The target was the acyl carrier protein of Holospora, possibly a single domain of it, and the binder was an antibody Fv. Structures and outcomes alike came from prediction, and nothing was measured.

Target sequence: MGIDHSNSSVSLETKKKSVDEVFREISEILSQSVAHGKEITMESSITGTFGADSLDQIELVMDLERKFGCKISDEDISKLGTVGEIVELIMRLSSCEEKV

Starting design: VH: EVQLQESGAELVRPGTSVKMSCKAAGYTLKNAVIGWVKQRPGHGLEWIGDIIPIFGLTNYNEKFKGKATLTADTSSSTAYMQLSSLTSEDSALYYCARRDYSDGSYKEYWGQGTLVTVSA VL: DIVMTQSPASLSASVGETVTITCRASENIDDYLTWYQQKQGKSPQLLVYNAATLAEGVPSRFSGSGSGTQFSLKINSLQPEDFGSYYCQHSKSVPPTFGTGTKLEIK

Modelled complex:
Amino acid sequence: MGIDHSNSSVSLETKKKSVDEVFREISEILSQSVAHGKEITMESSITGTFGADSLDQIELVMDLERKFGCKISDEDISKLGTVGEIVELIMRLSSCEEKV
Amino acid sequence: EVQLQESGAELVRPGTSVKMSCKAAGYTLKNAVIGWVKQRPGHGLEWIGDIIPIFGLTNYNEKFKGKATLTADTSSSTAYMQLSSLTSEDSALYYCARRDYSDGSYKEYWGQGTLVTVSA
Amino acid sequence: DIVMTQSPASLSASVGETVTITCRASENIDDYLTWYQQKQGKSPQLLVYNAATLAEGVPSRFSGSGSGTQFSLKINSLQPEDFGSYYCQHSKSVPPTFGTGTKLEIK
Repeated sequence: MGIDHSNSSVSLETKKKSVDEVFREISEILSQSVAHGKEITMESSITGTFGADSLDQIELVMDLERKFGCKISDEDISKLGTVGEIVELIMRLSSCEEKV
Repeated sequence: EVQLQESGAELVRPGTSVKMSCKAAGYTLKNAVIGWVKQRPGHGLEWIGDIIPIFGLTNYNEKFKGKATLTADTSSSTAYMQLSSLTSEDSALYYCARRDYSDGSYKEYWGQGTLVTVSA
Repeated sequence: DIVMTQSPASLSASVGETVTITCRASENIDDYLTWYQQKQGKSPQLLVYNAATLAEGVPSRFSGSGSGTQFSLKINSLQPEDFGSYYCQHSKSVPPTFGTGTKLEIK
């Protein structure tokens, strides 16, 4: 019996992540960094709700770029205030779905 | 609890359009994602698409692109779906569903459904 | 699109029995799997999310399990209110497709 992975064939197409996956991945990053046990919702403010300082925000952007495989411009960073805004940004950026 | 009120049943002719609504009276759409689901007898449930109302960001099932258009009005806490170029295949019960996201625990609420009948 | 296949398509059981419904995904969805219950003439209701997390208010006789491509919903000690249809849905990617459904009927 040979090794055959035909049922698990590698797809070259990337699928768009769902809101469920994007929200959960963002929440995992936040829970391990700035949330400090606070509830994370779409309305949660990075600086207001979680009290993130400028270093926290830089680290958050780096974690997001690593997690989603994308680059977030300085212009986009300046617009991020809530978790929902981060979700929307990730859902819109095609660069977060880079193929290898 | 949150109750989603969908608009009333529609009896319409082929080739026309219909616009239905999904209202969460007394509740903001700021945390919400609103999804739309089609159900026909014997066909189970089909996901049509969703919208993040505060951004107007939509995702569609490719099967329904060009058929369904999702919009929302956050000031009235109402989401809308328009179906165009109606055929008998569009006769179905249409649900809206609201998901409010929270880490590790999210809530989901469904409307009662809007019955669309396309006269053949 | 990811195809979600449920089995059995229909099942007859008596009050007090334990039943298991399965859902198979055509490709890996990790644990992004939701179970819904739909009683006759009613809208679907959230039962389990993230494969195994019970929604608020759902009785502990319900349990979900699985990851990857194979998932199960187990209902211990069936009650009269448990009869109806059950659907799985993945949320790994767009479109988040539903399973084919399982109808649970009173024997």

The site combined a helical face bearing Val19, Asp20, Glu21, Phe23 and Arg24, loops around Lys16 and Ile40, and a further helix running through Glu88. Antibody residues are marked HC (heavy chain) or LC (light chain), with sequential numbering along each chain, and unmarked residues belong to the target. Each mutant was made from the best design so far and compared with it.

LC Ser91→Tyr, in CDR-L3, was computed to be unfavorable. The serine had packed against Asp20 and hydrogen-bonded to it, while its backbone bonded to Ser18. Tyrosine kept the packing and backbone bond but lost the bond to Asp20, and LC Tyr32 lost touch with that aspartate. The ring was probably too bulky here, and new HC contacts with Val19 and Met42 did not compensate.

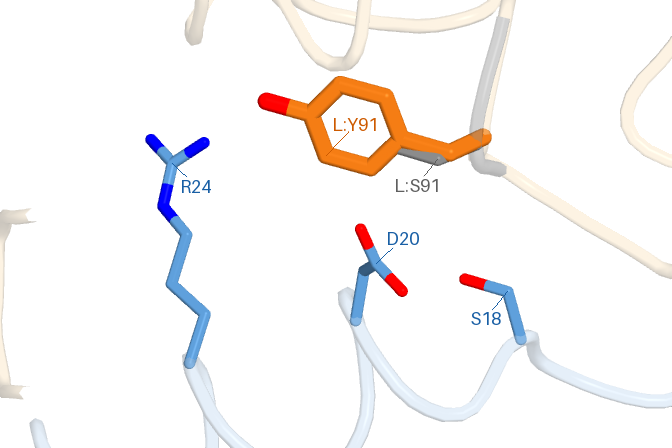
LC Ser91→Tyr is shown near Ser18, Asp20 and Arg24, with the old side chain gray, the new one orange and target residues blue. These views use one predicted model apiece and draw its polar contacts as dashes; the text goes by what most predictions agree on, which may be fewer bonds.

LC Asp31→Thr, in CDR-L1, left the score about level. A salt bridge with Arg24 became a hydrogen bond to the same residue, suggesting that a neutral polar partner served this arginine about as well as a charged one. The starting design was retained.

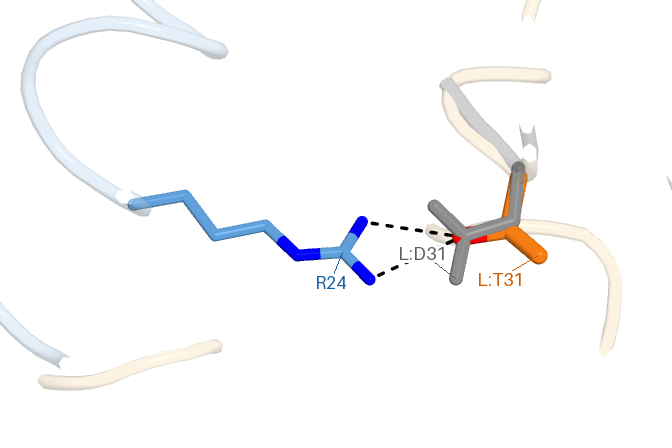
LC Asp31→Thr is shown beside Arg24.

The CDR-L3 mutation LC Lys92→Arg was computed to be neutral. Arginine preserved the salt bridge with Glu21, although it lost the lysine's packing on that residue and lay near the positive Lys17. Either basic side chain appeared adequate, and the lysine stayed.

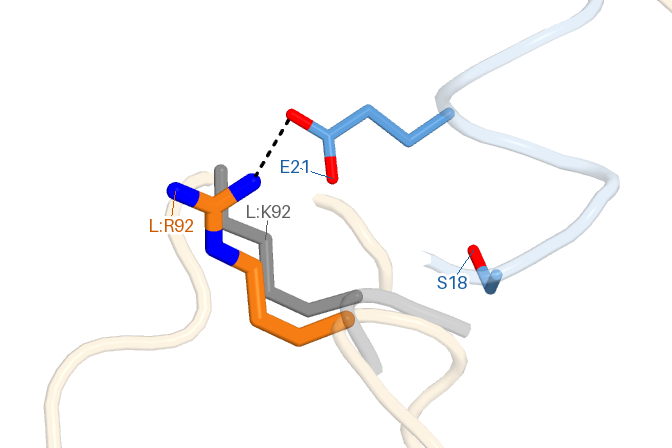
LC Lys92→Arg is shown with Ser18 and Glu21.

With HC Tyr101→Ile, in CDR-H3, the mutant was expected to be a weaker binder. Tyrosine had rested against Val19, Asp20 and Phe23 and hydrogen-bonded to Asp20. Isoleucine still met the hydrophobic residues but no longer engaged the aspartate. The position seemed to need the reach and polar tip of tyrosine as well as its nonpolar surface.

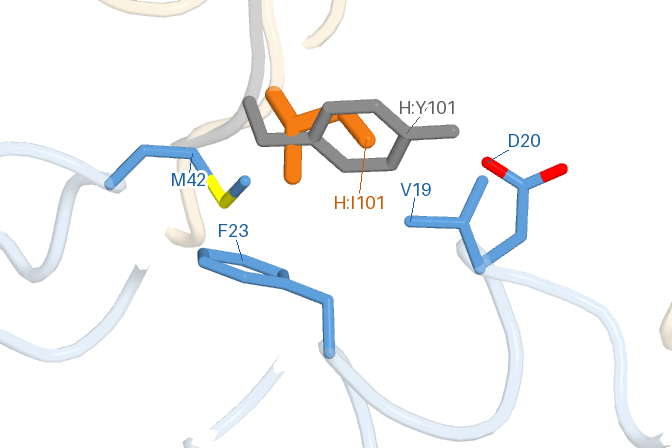
HC Tyr101→Ile is shown among Val19, Asp20, Phe23 and Met42.

Next along CDR-H3, HC Ser102→Ala made little difference to the score and was not kept. The hydrogen bond to Glu39 disappeared, leaving alanine only grazing the target. HC Asp103 also lost a bond to the Ile40 backbone, while HC Tyr101 gained contact with Met42. The serine hydroxyl was apparently dispensable.

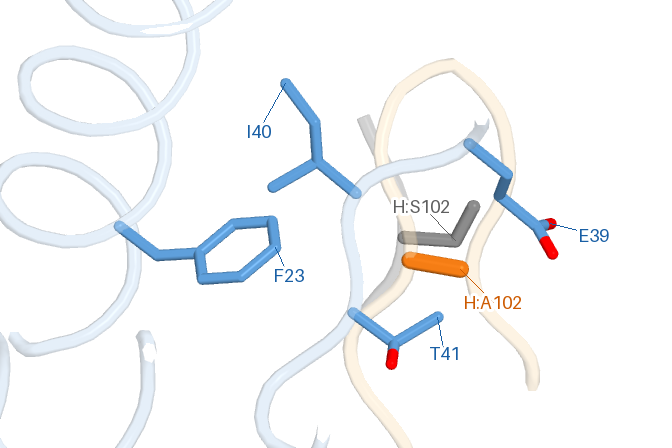
HC Ser102→Ala is shown with Phe23, Glu39, Ile40 and Thr41.

LC Ser91→Val was neither superior nor inferior by the score, so serine remained. Like tyrosine, valine kept the Ser18 backbone bond, gave up the hydrogen bond to Asp20 and cost LC Tyr32 its contact there. LC Lys92 gained a backbone bond with Ser18. Losing the serine's bond was therefore tolerable, which pointed again to size as the difficulty with tyrosine.

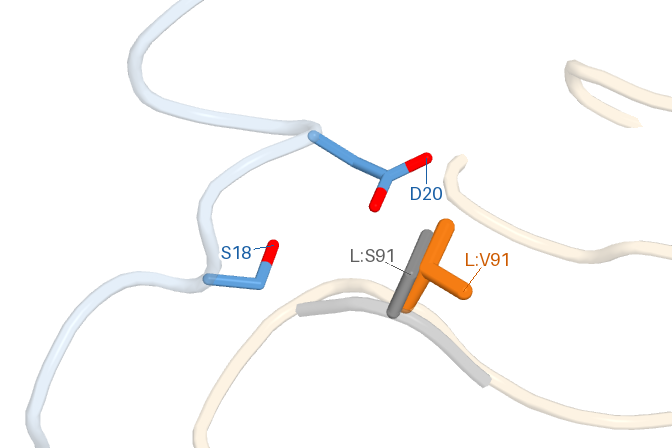
LC Ser91→Val is shown beside Ser18 and Asp20.

LC Ser93→Gly, also in CDR-L3, was computed to be favorable. Serine had leaned against Lys15, whereas glycine formed a hydrogen bond from its backbone to Glu21. Removing the side chain may have freed the loop to turn its main chain toward the carboxylate. This mutant became the best design so far.

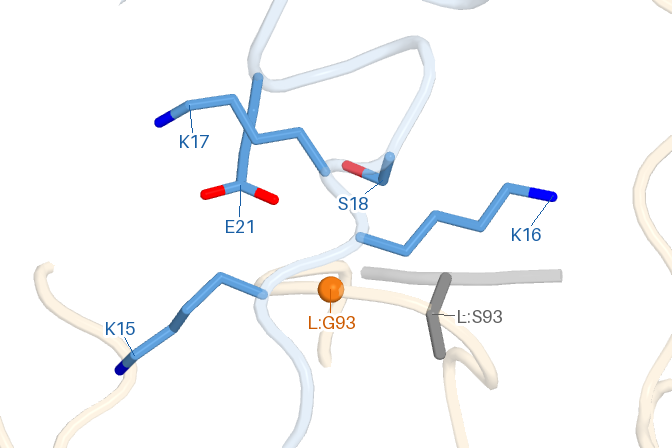
LC Ser93→Gly is shown with Lys15, Lys16, Lys17, Ser18 and Glu21.

HC Ser102→Pro was inferior by the score. Proline packed on Glu39 in place of the hydrogen bond, and HC Asp103 lost a bond to the Ile40 backbone. Alanine had lost the same bonds without penalty, so those losses did not explain the result. Proline's rigid ring and missing backbone NH may have suited the loop poorly.

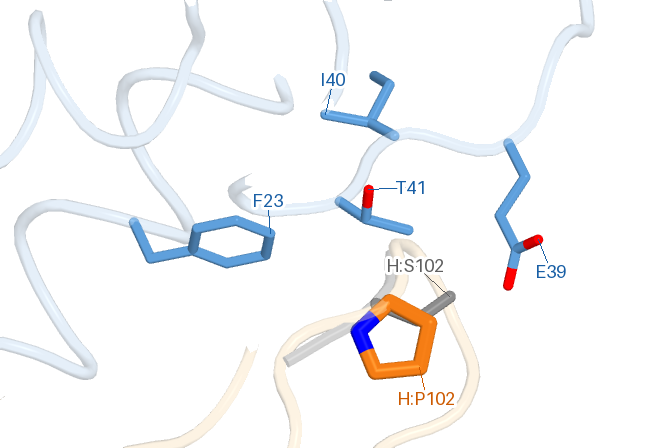
HC Ser102→Pro is shown with Phe23, Glu39, Ile40 and Thr41.

A weaker binder was expected from LC Ser91→Asp. The Ser18 backbone bond and the packing on Asp20 persisted, but the hydrogen bond to Asp20 gave way to a close approach of negative charges. Since neutral valine had been tolerated, repulsion was the likely cause.

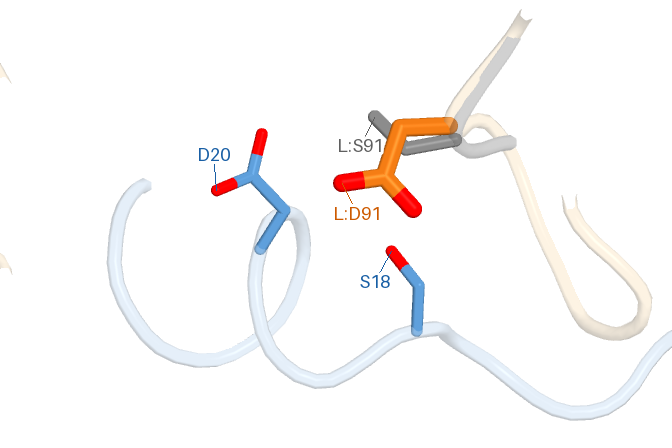
LC Ser91→Asp is shown beside Ser18 and Asp20.

HC Arg99→Tyr, in CDR-H3, was computed to be strongly unfavorable. Arginine had formed a salt bridge with Asp20, and the mutant could not be placed on the target with any confidence, so its contacts were unknown. The result suggested that this charge pair anchored the complex, although a poor fit of the ring could also have contributed.

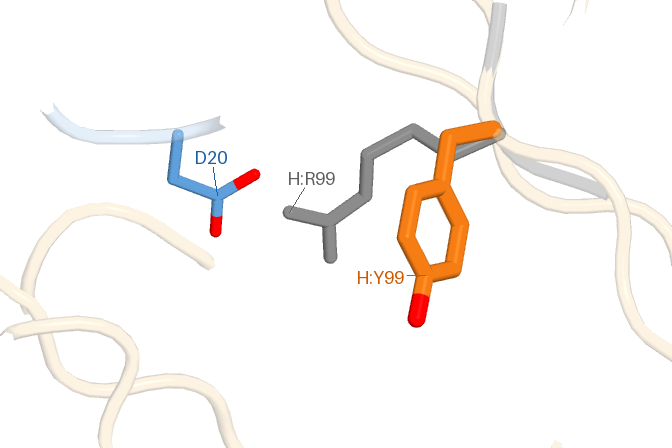
HC Arg99→Tyr is shown near Asp20, with the mutant laid onto the earlier design's pose.

For LC Glu27→Asn, in CDR-L1, the predicted binding was essentially unchanged. The glutamate had paired with Lys15 in the starting model, but in this comparison neither it nor asparagine held a consistent contact, suggesting a peripheral role. HC Ile52 picked up contact with Met42, and the mutation was not carried forward.

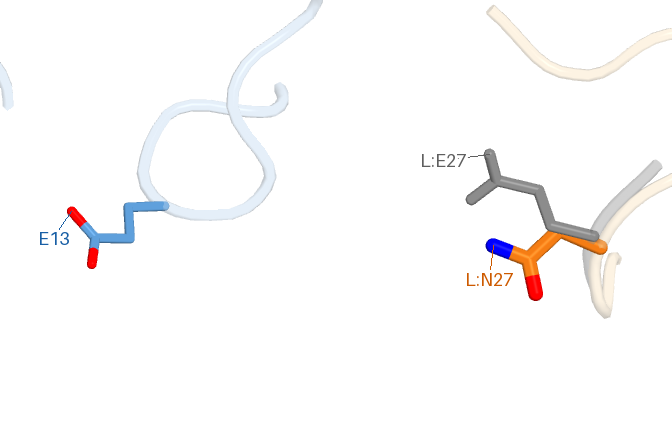
LC Glu27→Asn is shown with Glu13.

In CDR-H2, HC Phe55→Arg was superior by the score. Phenylalanine had lain against Gly84, Glu85 and Glu88, a largely acidic surface. Arginine packed on Glu88 and formed a salt bridge with it, while its backbone hydrogen-bonded to Glu88 and Arg92. Nearby, HC Ile52 gained contact with Glu88, HC Ile54 with Gly84 and HC Val33 with Val19, although HC Asn31 lost its hydrogen bonds to Glu43. Better charge matching and the added packing plausibly outweighed that loss, and the mutant became the best design so far.

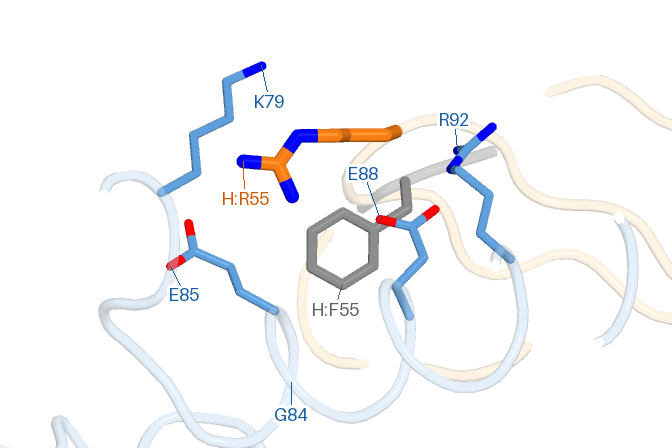
HC Phe55→Arg is shown with Lys79, Gly84, Glu85, Glu88 and Arg92.

HC Asp103→Val, in CDR-H3, was computed to have little effect and was set aside. Valine could not make the aspartate's side-chain bond to the Ile40 backbone, but it kept the main-chain bond and packing with Ile40 and added contact with Phe23. HC Tyr101 gained a backbone bond with Met42. These gains seemed to balance the loss.

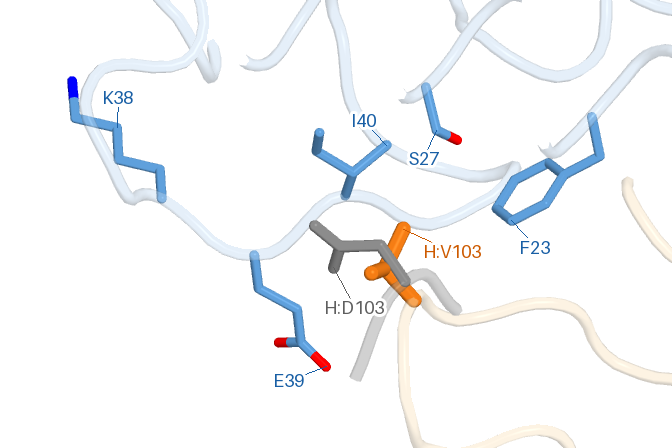
HC Asp103→Val is shown with Phe23, Ser27, Lys38, Glu39 and Ile40.

HC Ser102→Gly scored about the same as the best design so far, and serine was again retained. Glycine lost the bond to Glu39 and only brushed the target. HC Tyr101 gained a backbone bond with Met42, while HC Asp103 came near the like charge of Glu39. As with alanine, the side chain appeared to matter little.

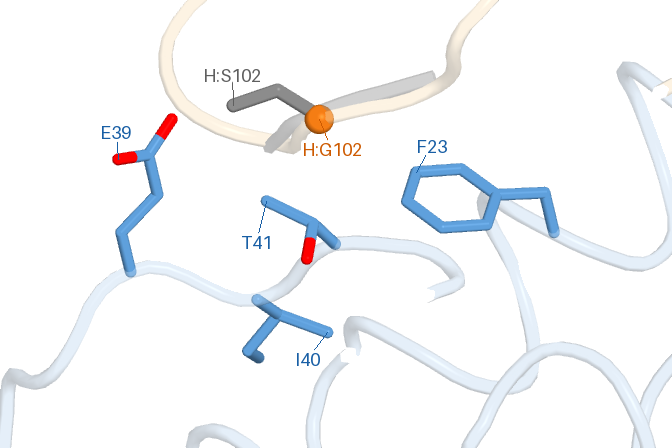
HC Ser102→Gly is shown with Phe23, Glu39, Ile40 and Thr41.

Binding was expected to be similar after LC Tyr32→Leu, in CDR-L1. Tyrosine had spanned Asp20, Glu21 and Arg24, whereas leucine touched only Glu21. The contacts did not explain why this loss carried no clear cost. Tyrosine stayed in place.

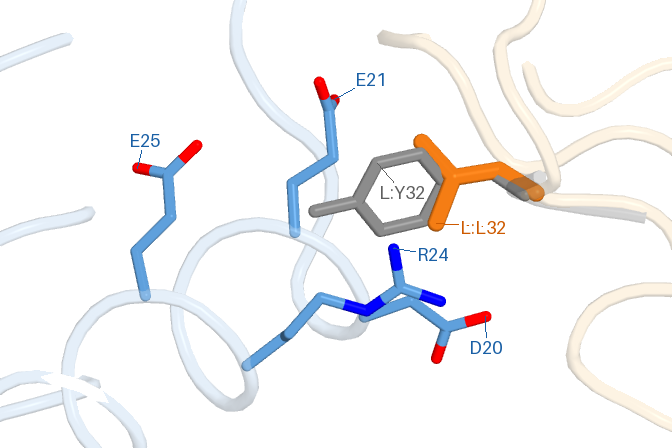
LC Tyr32→Leu is shown with Asp20, Glu21, Arg24 and Glu25.

HC Gly104→Arg, in CDR-H3, was expected to give a stronger binder. Glycine had made no lasting contact, but arginine reached the backbone of Gly37 with a hydrogen bond and packed on Glu39. The long side chain probably helped by extending the interface along this loop, even though HC Arg55 now lay near the positive Arg92. The mutant became the best design so far.

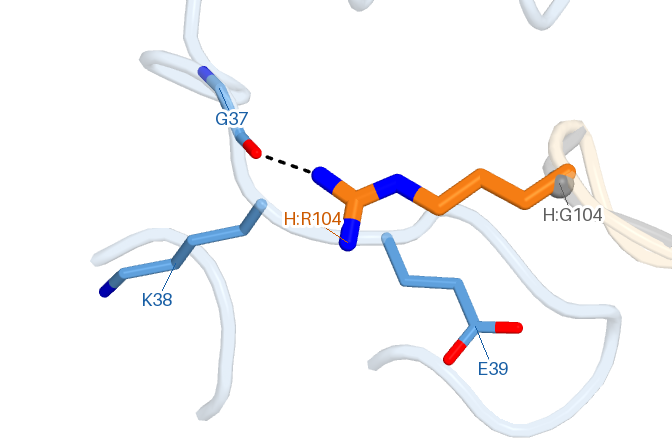
HC Gly104→Arg is shown with Gly37, Lys38 and Glu39.

HC Ile54→Gln, in CDR-H2, was computed to be roughly neutral and was not adopted. Isoleucine had packed on Gly84, Glu85 and Glu88, while glutamine only skimmed the glutamates. HC Val33 lost contact with Val19, HC Tyr106 lost contact with Phe23, and HC Asp103 approached Glu39. The unchanged outcome was not evident from these contacts.

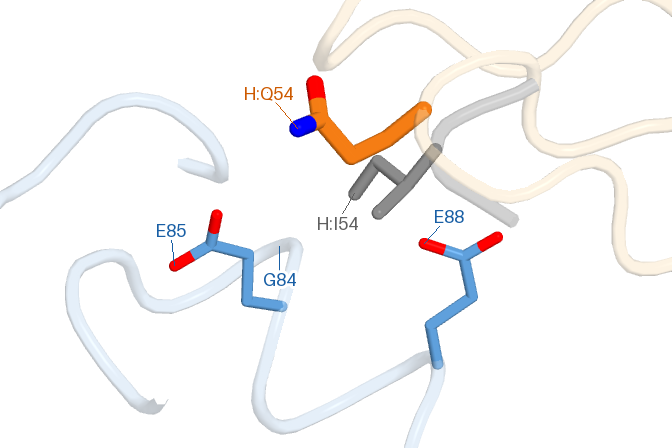
HC Ile54→Gln is shown with Gly84, Glu85 and Glu88.

The best design overall carried LC Ser93→Gly, HC Phe55→Arg and HC Gly104→Arg. It was far superior to the starting design by the score, and its interface was predicted with confidence.

Final design: VH: EVQLQESGAELVRPGTSVKMSCKAAGYTLKNAVIGWVKQRPGHGLEWIGDIIPIRGLTNYNEKFKGKATLTADTSSSTAYMQLSSLTSEDSALYYCARRDYSDRSYKEYWGQGTLVTVSA VL: DIVMTQSPASLSASVGETVTITCRASENIDDYLTWYQQKQGKSPQLLVYNAATLAEGVPSRFSGSGSGTQFSLKINSLQPEDFGSYYCQHSKGVPPTFGTGTKLEIK

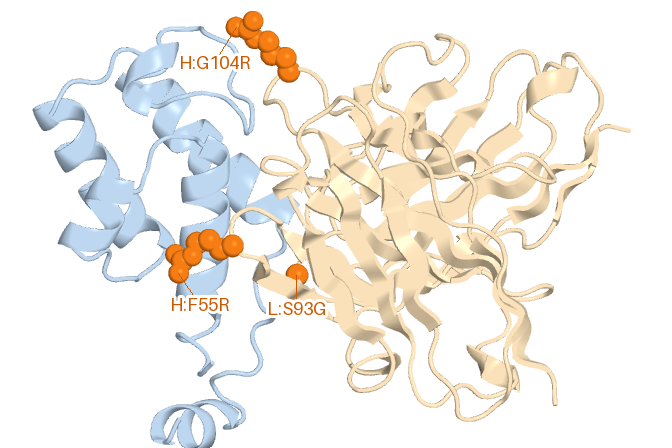
The whole final complex is shown with the target pale blue, the binder pale orange and the side chains that differ from the start as orange spheres.

Taken together, the predictions favored a binder centered on Asp20, with a positive partner at HC 99, a tyrosine at HC 101 that bonded to Asp20 while covering Val19 and Phe23, and a small, uncharged residue at LC 91. Around this core they favored glycine at LC 93, whose backbone met Glu21, and arginine at HC 55 and HC 104, facing Glu88 and the Gly37–Glu39 loop. The HC Arg55 salt bridge was absent from the final model, so its packing and backbone bonding may have mattered as much as its charge. Lysine or arginine served at LC 92, and the substitutions tried at LC 27, 31 and 32 and HC 54 and 103 were tolerated, as were alanine and glycine at HC 102. The predictions argued against a bulky or acidic residue at LC 91, isoleucine at HC 101, proline at HC 102 and, most strongly, exchanging HC Arg99 for tyrosine.